Mutations in an antibody Fv modelled against D-3-phosphoglycerate dehydrogenase

Our starting design was an antibody Fv that sat across strands, helices and loops of bacterial D-3-phosphoglycerate dehydrogenase, with CDR-H3 lying along one strand.

Target: MAKVSLEKDKIKFLLVEGVHQKALESLRAAGYTNIEFHKGALDDEQLKESIRDAHFIGLRSRTHLTEDVINAAEKLVAIGCFCIGTNQVDLDAAAKRGIPGI

Starting design: VH: EVQLVESGAEVKKPGSSVKVSCKASGGTFSVYYYSWVRQAPGQGLEWMGRIKPITRIIRYAQKFQGRVTITADESTSTAYMELSSLRSEDTAVYYCARRGNGLSYWILAYWGQGTTVTVSS VL: QSALTQPASVSGSLGQSVTISCTGTSSNIGGDDYVSWYQQHPGKAPNLMIYDDLRAPGVSNRFSGSKSGNTASLTISGLQAEDEADYYCSSRAGGLTQVFGGGTKLTVL

Modelled complex:
């Protein structure tokens, strides 16, 4: 059985709501270069576009991962949520995709 | 080192089309946003559109919708902009630009040197 | 649609400071995201200088950016002859598009 691996520059991190600029430094030090960083939350249309090729998303309380957003996230592997609770994340949709998070 | 190398100057007749190329180096081509920006003589910068090759998502400025086609060829690491039904007011320098790492898609960190397109009879 | 409004020209003497404004709306400049500034010398491609209050790599600390409400500002202190150029602001716009200001010609006296 052949192993499949991704080059680090093809692994996309989407960081929204100013999620820790130190994360940019740590990711770059680990060799990741495909990082999209936003100061604020993305509106629904922008979020669906930006998350499509993201493998990881870091977010806070203003960003909502609804079912249609999660369905648009074709490559999403993990969710980092920096808030109390998970009510902004559709846990049923994430579970159907096998996306660990939170 | 990131470089964007554009195709050479073009002289075109009204009603024809032009296709400008932008060959990128210094990173994985497909994972970045590439924008096209033009500048008519003595005028300001005008954003035309953008592509992200890996997702095939393309956005156009409303002014150019229907006349501009932006494409990308991952095998040659080249973005293209084609403008059809050319008029004299399309005479301009056409730039390609790429976003920087760790930045949002409208922050254009790297620029080509520009392609002069002249539309005259 | 409202364009980003910049003064057509500004001037300042060597060693002085100038500020270039860029005014838009709450849907572009007034939003949460970066406003970017580009310098363009005659016959050259634009060059990214500033995004909000951050400088692009290699940009002198004489250049600074700020934003308040629907107005972004680029300030250049300690003016030098090579600062004479055109300056453009840019922001995202509706429909996931982007817009530039009309440009400001800086003259160094």
């Amino acid at each position: 059985m052949a192993k499949v691996s991704l080059e680090k520059d093809k692994i996309k991190f989407l960081l929204v709501e100013g999620v820790h600029q130190k994360a940019l430094e740590s990711l770059r030090a680990a060799g990741y270069t495909n990082i999209e960083f936003h100061k604020g939350a993305l509106d629904d249309e922008q979020l669906k576009e930006s998350i499509r090729d993201a493998h990881f998303i870091g977010l806070r309380s203003r960003t909502h991962l609804t079912e249609d957003v999660i369905n648009a996230a074709e490559k999403l592997v993990a969710i980092g949520c920096f808030c109390i609770g998970t009510n902004q994340v559709d846990l049923d949709a994430a579970a159907k995709r096998g996306i660990p998070g939170i | 080192e990131v470089q964007l190398v554009e195709s050479g100057a073009e002289v075109k007749k009204p009603g024809s089309s032009v296709k400008v190329s932008c060959k990128a180096s210094g990173g994985t081509f497909s994972v970045y946003y590439y924008s096209w920006v033009r500048q008519a003589p003595g005028q300001g910068l005008e954003w035309m559109g953008r592509i992200k090759p890996i997702t095939r998502i393309i956005r156009y400025a409303q002014k150019f919708q229907g006349r501009v086609t932006i494409t990308a060829d991952e095998s040659t690491s080249t973005a293209y902009m084609e403008l059809s039904s050319l008029r004299s007011e399309d005479t301009a320098v056409y730039y390609c630009a790429r976003r920087g790492n760790g930045l949002s898609y409208w922050i254009l960190a790297y620029w080509g040197q520009g392609t002069t397109v002249t539309v005259s009879s | 649609q409202s364009a980003l409004t910049q003064p057509a020209s500004v001037s300042g003497s060597l060693g002085q400071s100038v500020t270039i404004s860029c005014t838009g709306t709450s849907s572009n400049i007034g939003g949460d995201d970066y406003v970017s500034w580009y310098q363009q010398h005659p016959g050259k491609a634009p060059n990214l200088m500033i995004y909000d209050d951050l400088r692009a790599p290699g940009v002198s600390n004489r250049f600074s950016g700020s934003k308040s409400g629907n107005t972004a500002s680029l300030t250049i202190s300690g003016l030098q002859a090579e600062d004479e150029a055109d300056y453009y602001c840019s922001s995202r716009a509706g429909g996931l598009t982007q817009v530039f200001g009309g440009g400001t010609k800086l003259t160094v006296l």

Numbering is sequential along each chain. Binder residues carry VH or VL, and all others belong to the target. CDR-H1 reached Asp9 and Lys10, while CDR-H2 faced the acidic Glu45, Glu49 and Asp53. CDR-H3 hydrogen-bonded to the backbone of Ile35 and Phe37, and VL covered the surface around Lys39 and Gln46. Every structure and binding effect here was computed, not measured.

1. Carrying VH arginine 59 to leucine, the binder was predicted to bind less well than the start, which remained the running best. The arginine had formed salt bridges with Glu45 and Glu49. The leucine could not be placed reliably, but removing a positive charge beside this acidic patch was the likely cost.

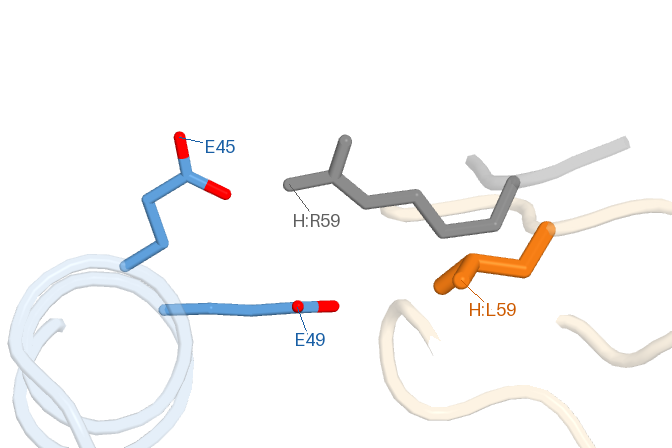
VH arginine 59 to leucine beside Glu45 and Glu49, with the old side chain gray, the new one orange and target residues blue. Each close-up shows one of several predicted models, with close polar atoms joined by dashes; a bond that most other predictions lack is treated as absent in the text.

2. With VH threonine 28 to arginine, the modelled binder engaged the target about as before. A hydrogen bond to Asp9 became a salt bridge, but the new charge also sat close to Lys10. Attraction and repulsion may have cancelled, and the threonine stayed.

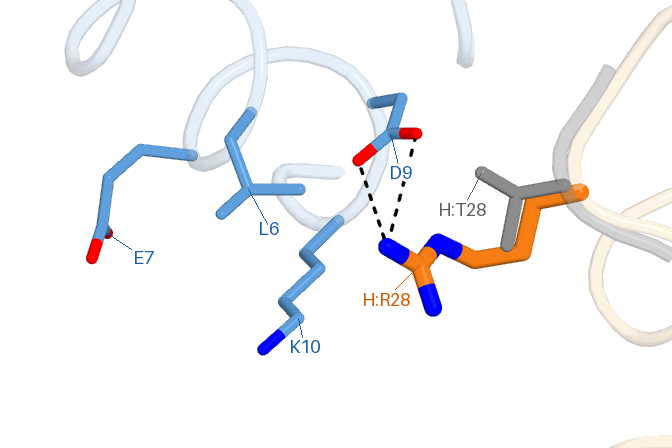
VH threonine 28 to arginine, near target Asp9 and Lys10.

3. For VL arginine 92 to tyrosine, predicted binding moved upward, and this variant became the running best. The arginine had hydrogen-bonded to Gln46, whereas the tyrosine rested against it. A rigid ring probably covered this part of the helix better than a flexible, charged chain.

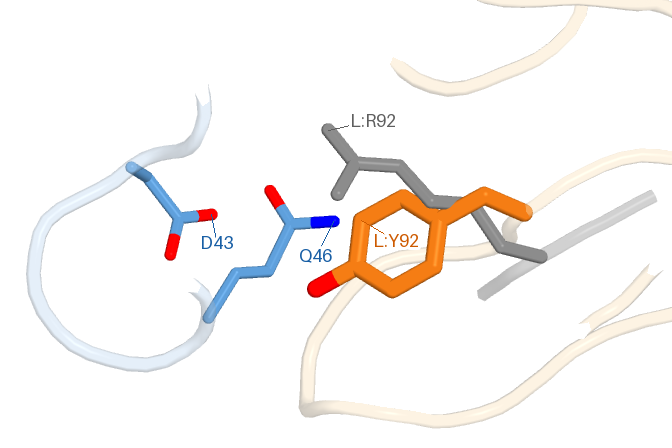
VL arginine 92 to tyrosine, near target Asp43 and Gln46.

4. Introducing VL asparagine 28 to aspartate left computed affinity essentially unchanged, and the mutation was not kept. Neither residue held a lasting contact with the target, so the added charge presumably had little to act on.

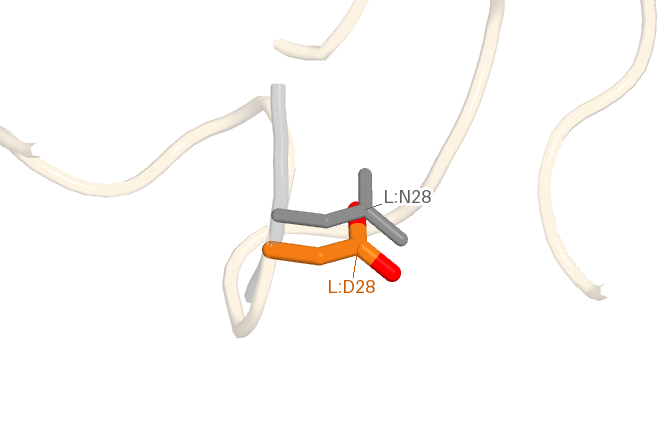
VL asparagine 28 to aspartate, with no target residue close enough to draw.

5. A variant with VH threonine 28 to tryptophan and VL tyrosine 34 to arginine was expected to bind more weakly than the running best. The tryptophan lay against Asp9 and Lys10 without the threonine's hydrogen bond. The arginine traded packing against Phe37 and Lys39 for a salt bridge to Asp43 and a hydrogen bond to Gln46. Either mutation could have been responsible, and both were dropped.

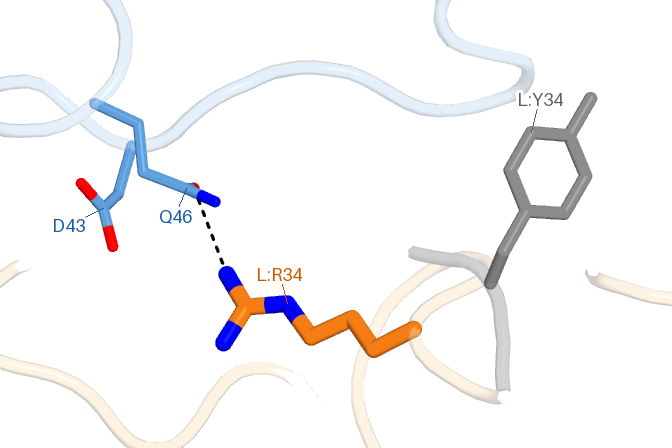
VL tyrosine 34 to arginine near target Asp43 and Gln46, with the old binder laid onto the new pose.

6. With VH isoleucine 54 changed to asparagine, predicted binding roughly matched the running best. The isoleucine had only grazed Asp53, while the asparagine hydrogen-bonded to it. That bond may merely have replaced bonds to water, and the isoleucine remained.

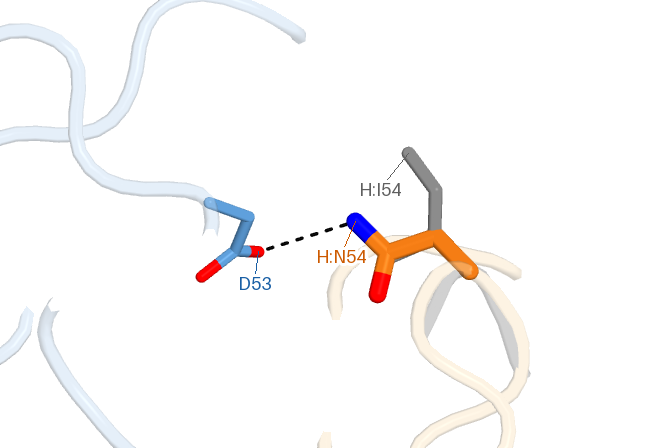
VH isoleucine 54 to asparagine, beside target Asp53.

7. After VH asparagine 101 to serine, the binder was predicted to engage the target more readily, and became the running best. The serine preserved a bond from its own backbone to Arg28 and a bond to the Thr33 backbone, though not the asparagine's bond to Ile35 or its packing against Thr33. Elsewhere, VH Val31 reached Lys10 and VH Tyr33 bonded to Glu49. A smaller polar residue may have let the loop settle more comfortably.

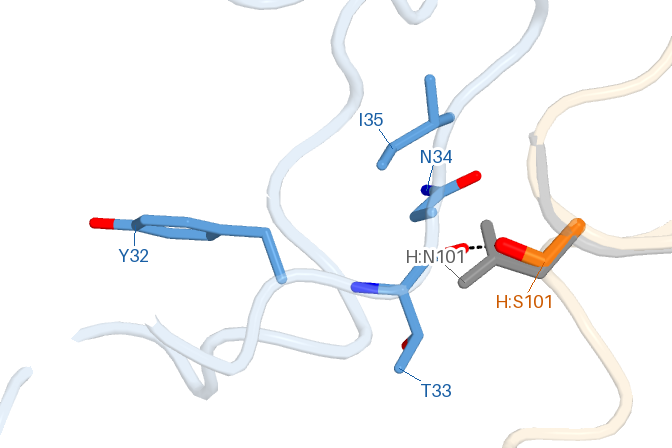
VH asparagine 101 to serine, near target Thr33, Asn34 and Ile35.

8. For VH arginine 59 to lysine, computed binding showed no clear shift, so the arginine stayed. Its salt bridge to Glu49 disappeared, as did that of VH Arg50, and the lysine found no regular partner. Set beside the leucine result, this suggested that positive charge here mattered more than a particular pairing.

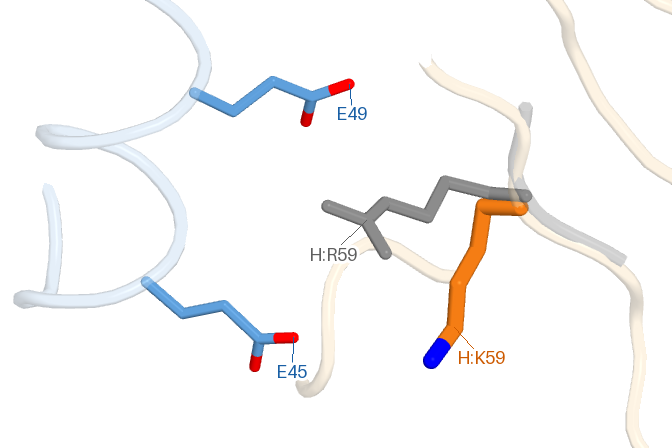
VH arginine 59 to lysine, near target Glu45 and Glu49.

9. Introducing VH tyrosine 32 to serine with VH serine 101 to leucine sharply decreased predicted affinity, and neither was kept. The first removed a glancing contact with Thr33, and the second replaced a hydrogen bond to its backbone with packing. VH Leu103 also lost its backbone bond to Phe37. The bulkier residue at VH 101 may have displaced the loop, though this trial did not isolate it.

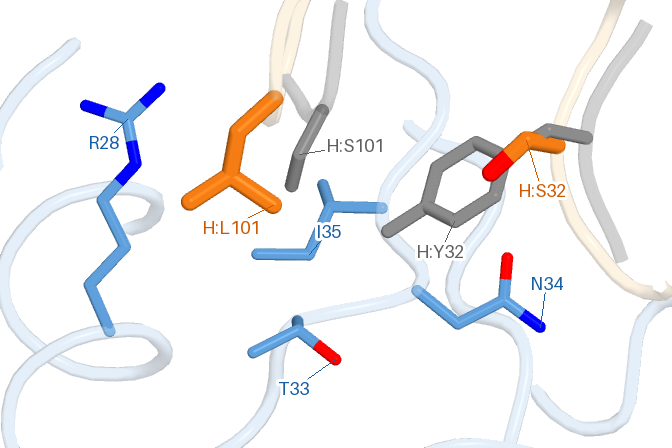
VH serine 101 to leucine and VH tyrosine 32 to serine, near target Arg28 and Thr33.

10. The VH tyrosine 105 to arginine variant was expected to bind about as tightly as the running best, and was set aside. The tyrosine had touched His38 and bonded to Gln46. The arginine made salt bridges with Glu36 and Glu49 and bonded to Ser50 and the Gln46 backbone. However, VH Ser104 lost hydrogen bonds to Phe37 and His38, perhaps offsetting those gains.

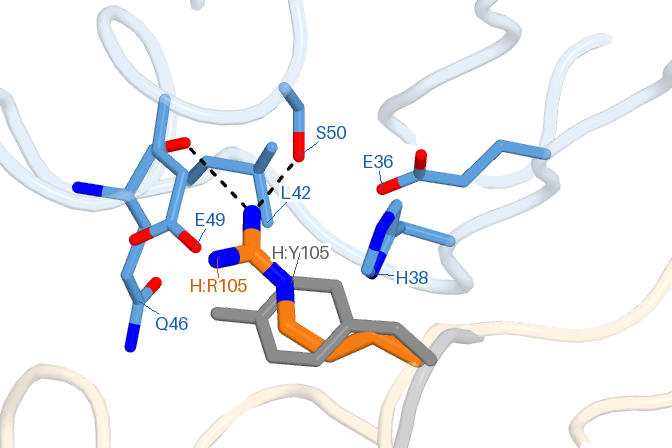
VH tyrosine 105 to arginine, among target Glu36, His38, Gln46, Glu49 and Ser50.

11. Carrying VH serine 101 to lysine, the binder was greatly impaired in predicted binding, so the serine stayed. The lysine leaned on Thr33, but the hydrogen bonds to Arg28 and Thr33 were gone, and VH Leu103 again lost its backbone bond to Phe37. This single mutation strengthened the inference that large side chains fitted poorly here.

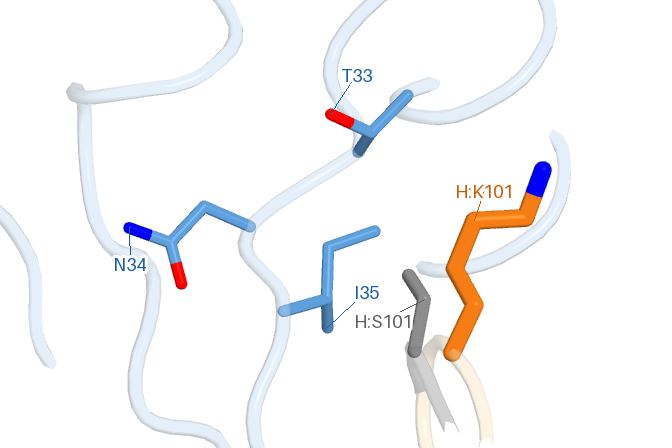
VH serine 101 to lysine, near target Thr33, Asn34 and Ile35.

12. With VH leucine 103 to glutamate and VH serine 104 to methionine, the modelled binder bound more readily, and both were carried forward. The glutamate formed a salt bridge with Arg28 and lay against Phe37. The methionine had no settled contact, giving up the serine's bonds to Phe37 and His38. Backbone pairing with Phe37 passed from the mutated positions to VH Gly102, and VH Arg99 switched from Ile35 to Asn34. The salt bridge plausibly helped, but the credit belonged to the pair.

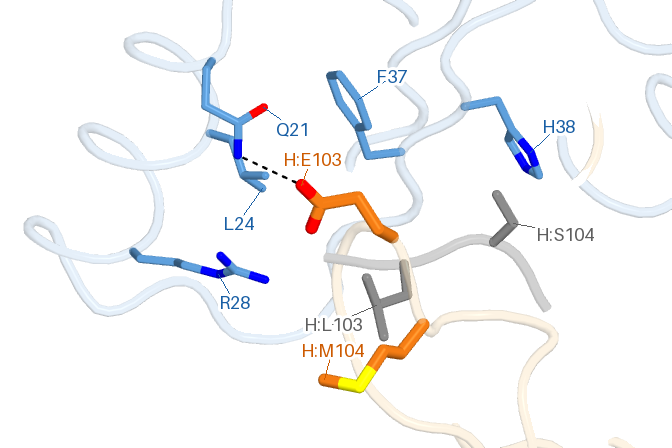
VH leucine 103 to glutamate and VH serine 104 to methionine, near target Arg28, Phe37 and His38.

13. For VH glycine 102 to methionine with VL leucine 96 to asparagine, predicted binding fell steeply, and both were discarded. The methionine touched Leu24 and Arg28 but lacked the glycine's backbone bonds to Ile35 and Phe37. The asparagine bonded to Glu49 while losing the leucine's contact with Glu45. Disrupted strand pairing was a plausible cause, although the VL mutation may have contributed.

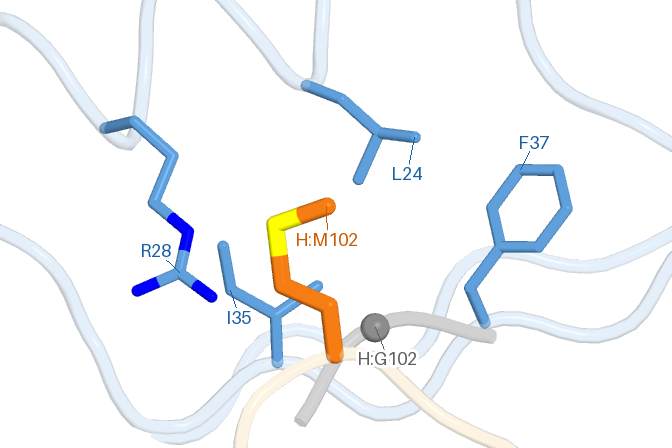
VH glycine 102 to methionine, among target Leu24, Arg28, Ile35 and Phe37.

14. Introducing VH phenylalanine 29 to histidine and VL leucine 96 to isoleucine lowered computed affinity, so the running best stood. The leucine had spanned Glu45, Gln46 and Glu49, whereas isoleucine, which branches closer to the backbone, reached only Glu45. Neither residue at VH 29 held onto the target, though an indirect effect on CDR-H1 remained possible.

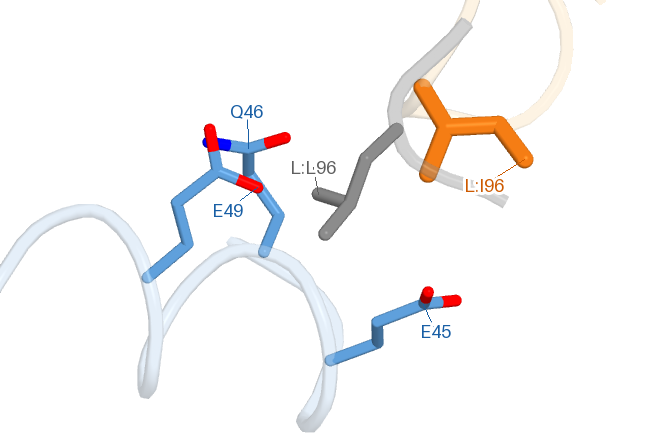
VL leucine 96 to isoleucine, near target Glu45, Gln46 and Glu49.

15. The VH valine 31 to tyrosine variant was expected to bind far more weakly than the running best, and was dropped. The valine had fitted against Lys10 and Asn34, but the tyrosine kept only Lys10. Bonds from VH Arg99 to Asn34 and VH Gly102 to Phe37 also vanished, suggesting that the large ring disturbed neighbouring CDR-H3.

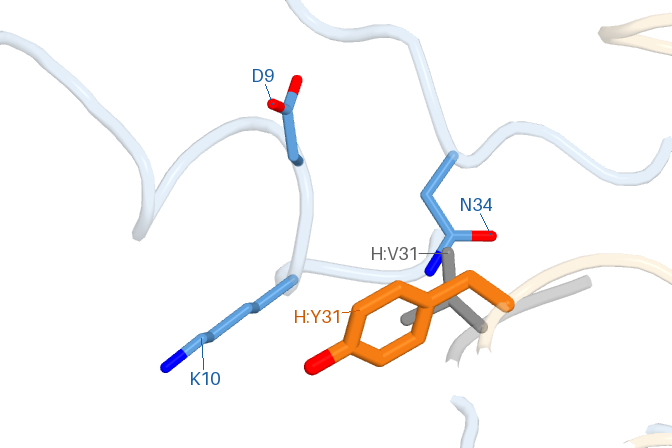
VH valine 31 to tyrosine, near target Asp9, Lys10 and Asn34.

16. Carrying VH glycine 27 to serine and VL tyrosine 92 to isoleucine, the binder was predicted to be much weaker, and neither was kept. In the running best, the tyrosine lay against Gln46 and also hydrogen-bonded to Asp43, whereas the isoleucine only brushed Gln46. VH 27 made no persistent contact in either form, so losing the ring and its hydroxyl was the likelier, though unproven, cause.

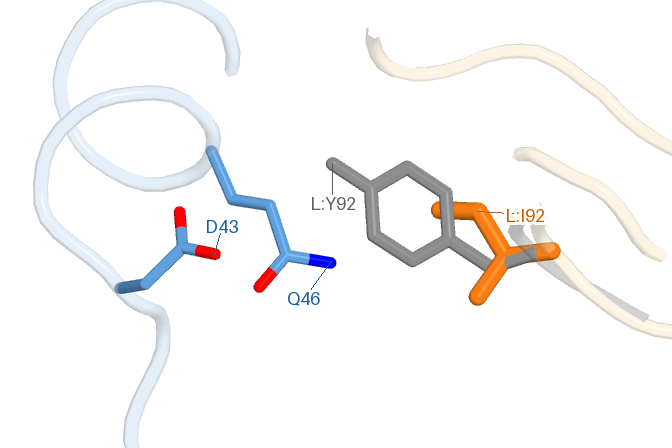
VL tyrosine 92 to isoleucine, near target Asp43 and Gln46.

17. After VH glycine 102 to tyrosine and VH tyrosine 105 to lysine, the modelled binder bound less readily and was set aside. The new tyrosine touched Arg28, Thr33 and Ile35 but, like methionine earlier, lost the glycine's backbone pairing. The lysine exchanged contacts with Lys12, Asn34, Ile35 and Glu36 for a salt bridge to Glu49 and a bond to Ser50. Together, the new contacts apparently failed to replace the old.

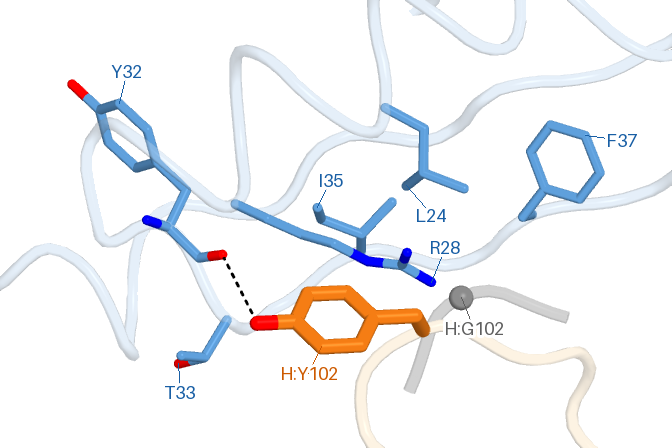
VH glycine 102 to tyrosine, among target Arg28, Thr33, Ile35 and Phe37.

18. For VH arginine 50 to serine, predicted binding moved downward, and the arginine stayed. Short and uncharged, serine could not replace the salt bridge to Glu49. VH Arg99 and VH Tyr105 also lost contacts, so the cost may have extended into CDR-H3.

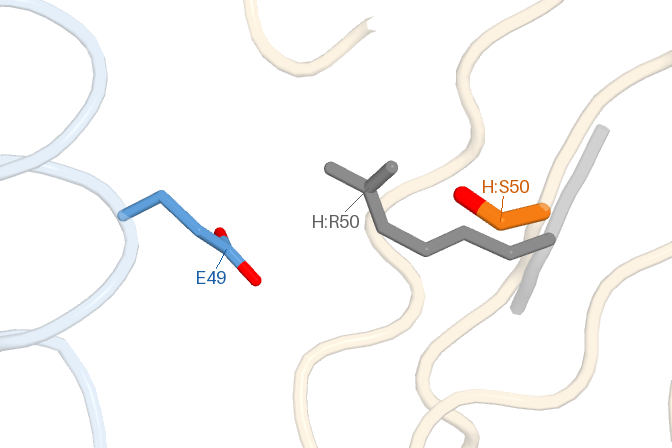
VH arginine 50 to serine, beside target Glu49.

The overall best came from trial 12, combining VL Tyr92 with VH Ser101, VH Glu103 and VH Met104. It was predicted to bind far better than the start, with moderate confidence in its modelled interface.

Final design: VH: EVQLVESGAEVKKPGSSVKVSCKASGGTFSVYYYSWVRQAPGQGLEWMGRIKPITRIIRYAQKFQGRVTITADESTSTAYMELSSLRSEDTAVYYCARRGSGEMYWILAYWGQGTTVTVSS VL: QSALTQPASVSGSLGQSVTISCTGTSSNIGGDDYVSWYQQHPGKAPNLMIYDDLRAPGVSNRFSGSKSGNTASLTISGLQAEDEADYYCSSYAGGLTQVFGGGTKLTVL

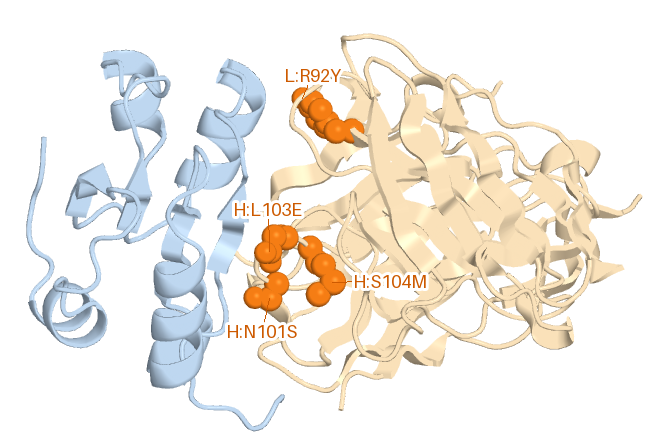
The whole final complex, with the target pale blue, the binder pale orange and side chains that differ from the start as orange spheres.

So what did this target want from a binder? Along the stretch from Thr33 to Phe37, the predictions favored a close-fitting CDR-H3, with a small polar serine at VH 101 and a backbone-pairing glycine at VH 102. Glutamate at VH 103, facing Arg28, was favored together with methionine at VH 104. Next to that loop, a compact valine suited VH 31.

Around the acidic helix, the predictions favored arginine at VH 50, a positive charge at VH 59 and tyrosine at VL 92. Leucine at VL 96 also seemed preferable, although its replacements, like those at VH 102, were tested only in pairs. The changes to avoid were added bulk at VH 31, VH 101 and probably VH 102, and loss of positive charge near Glu49. New salt bridges brought no predicted gain at VH 28 or VH 105, where they came with a nearby like charge or at the expense of existing contacts.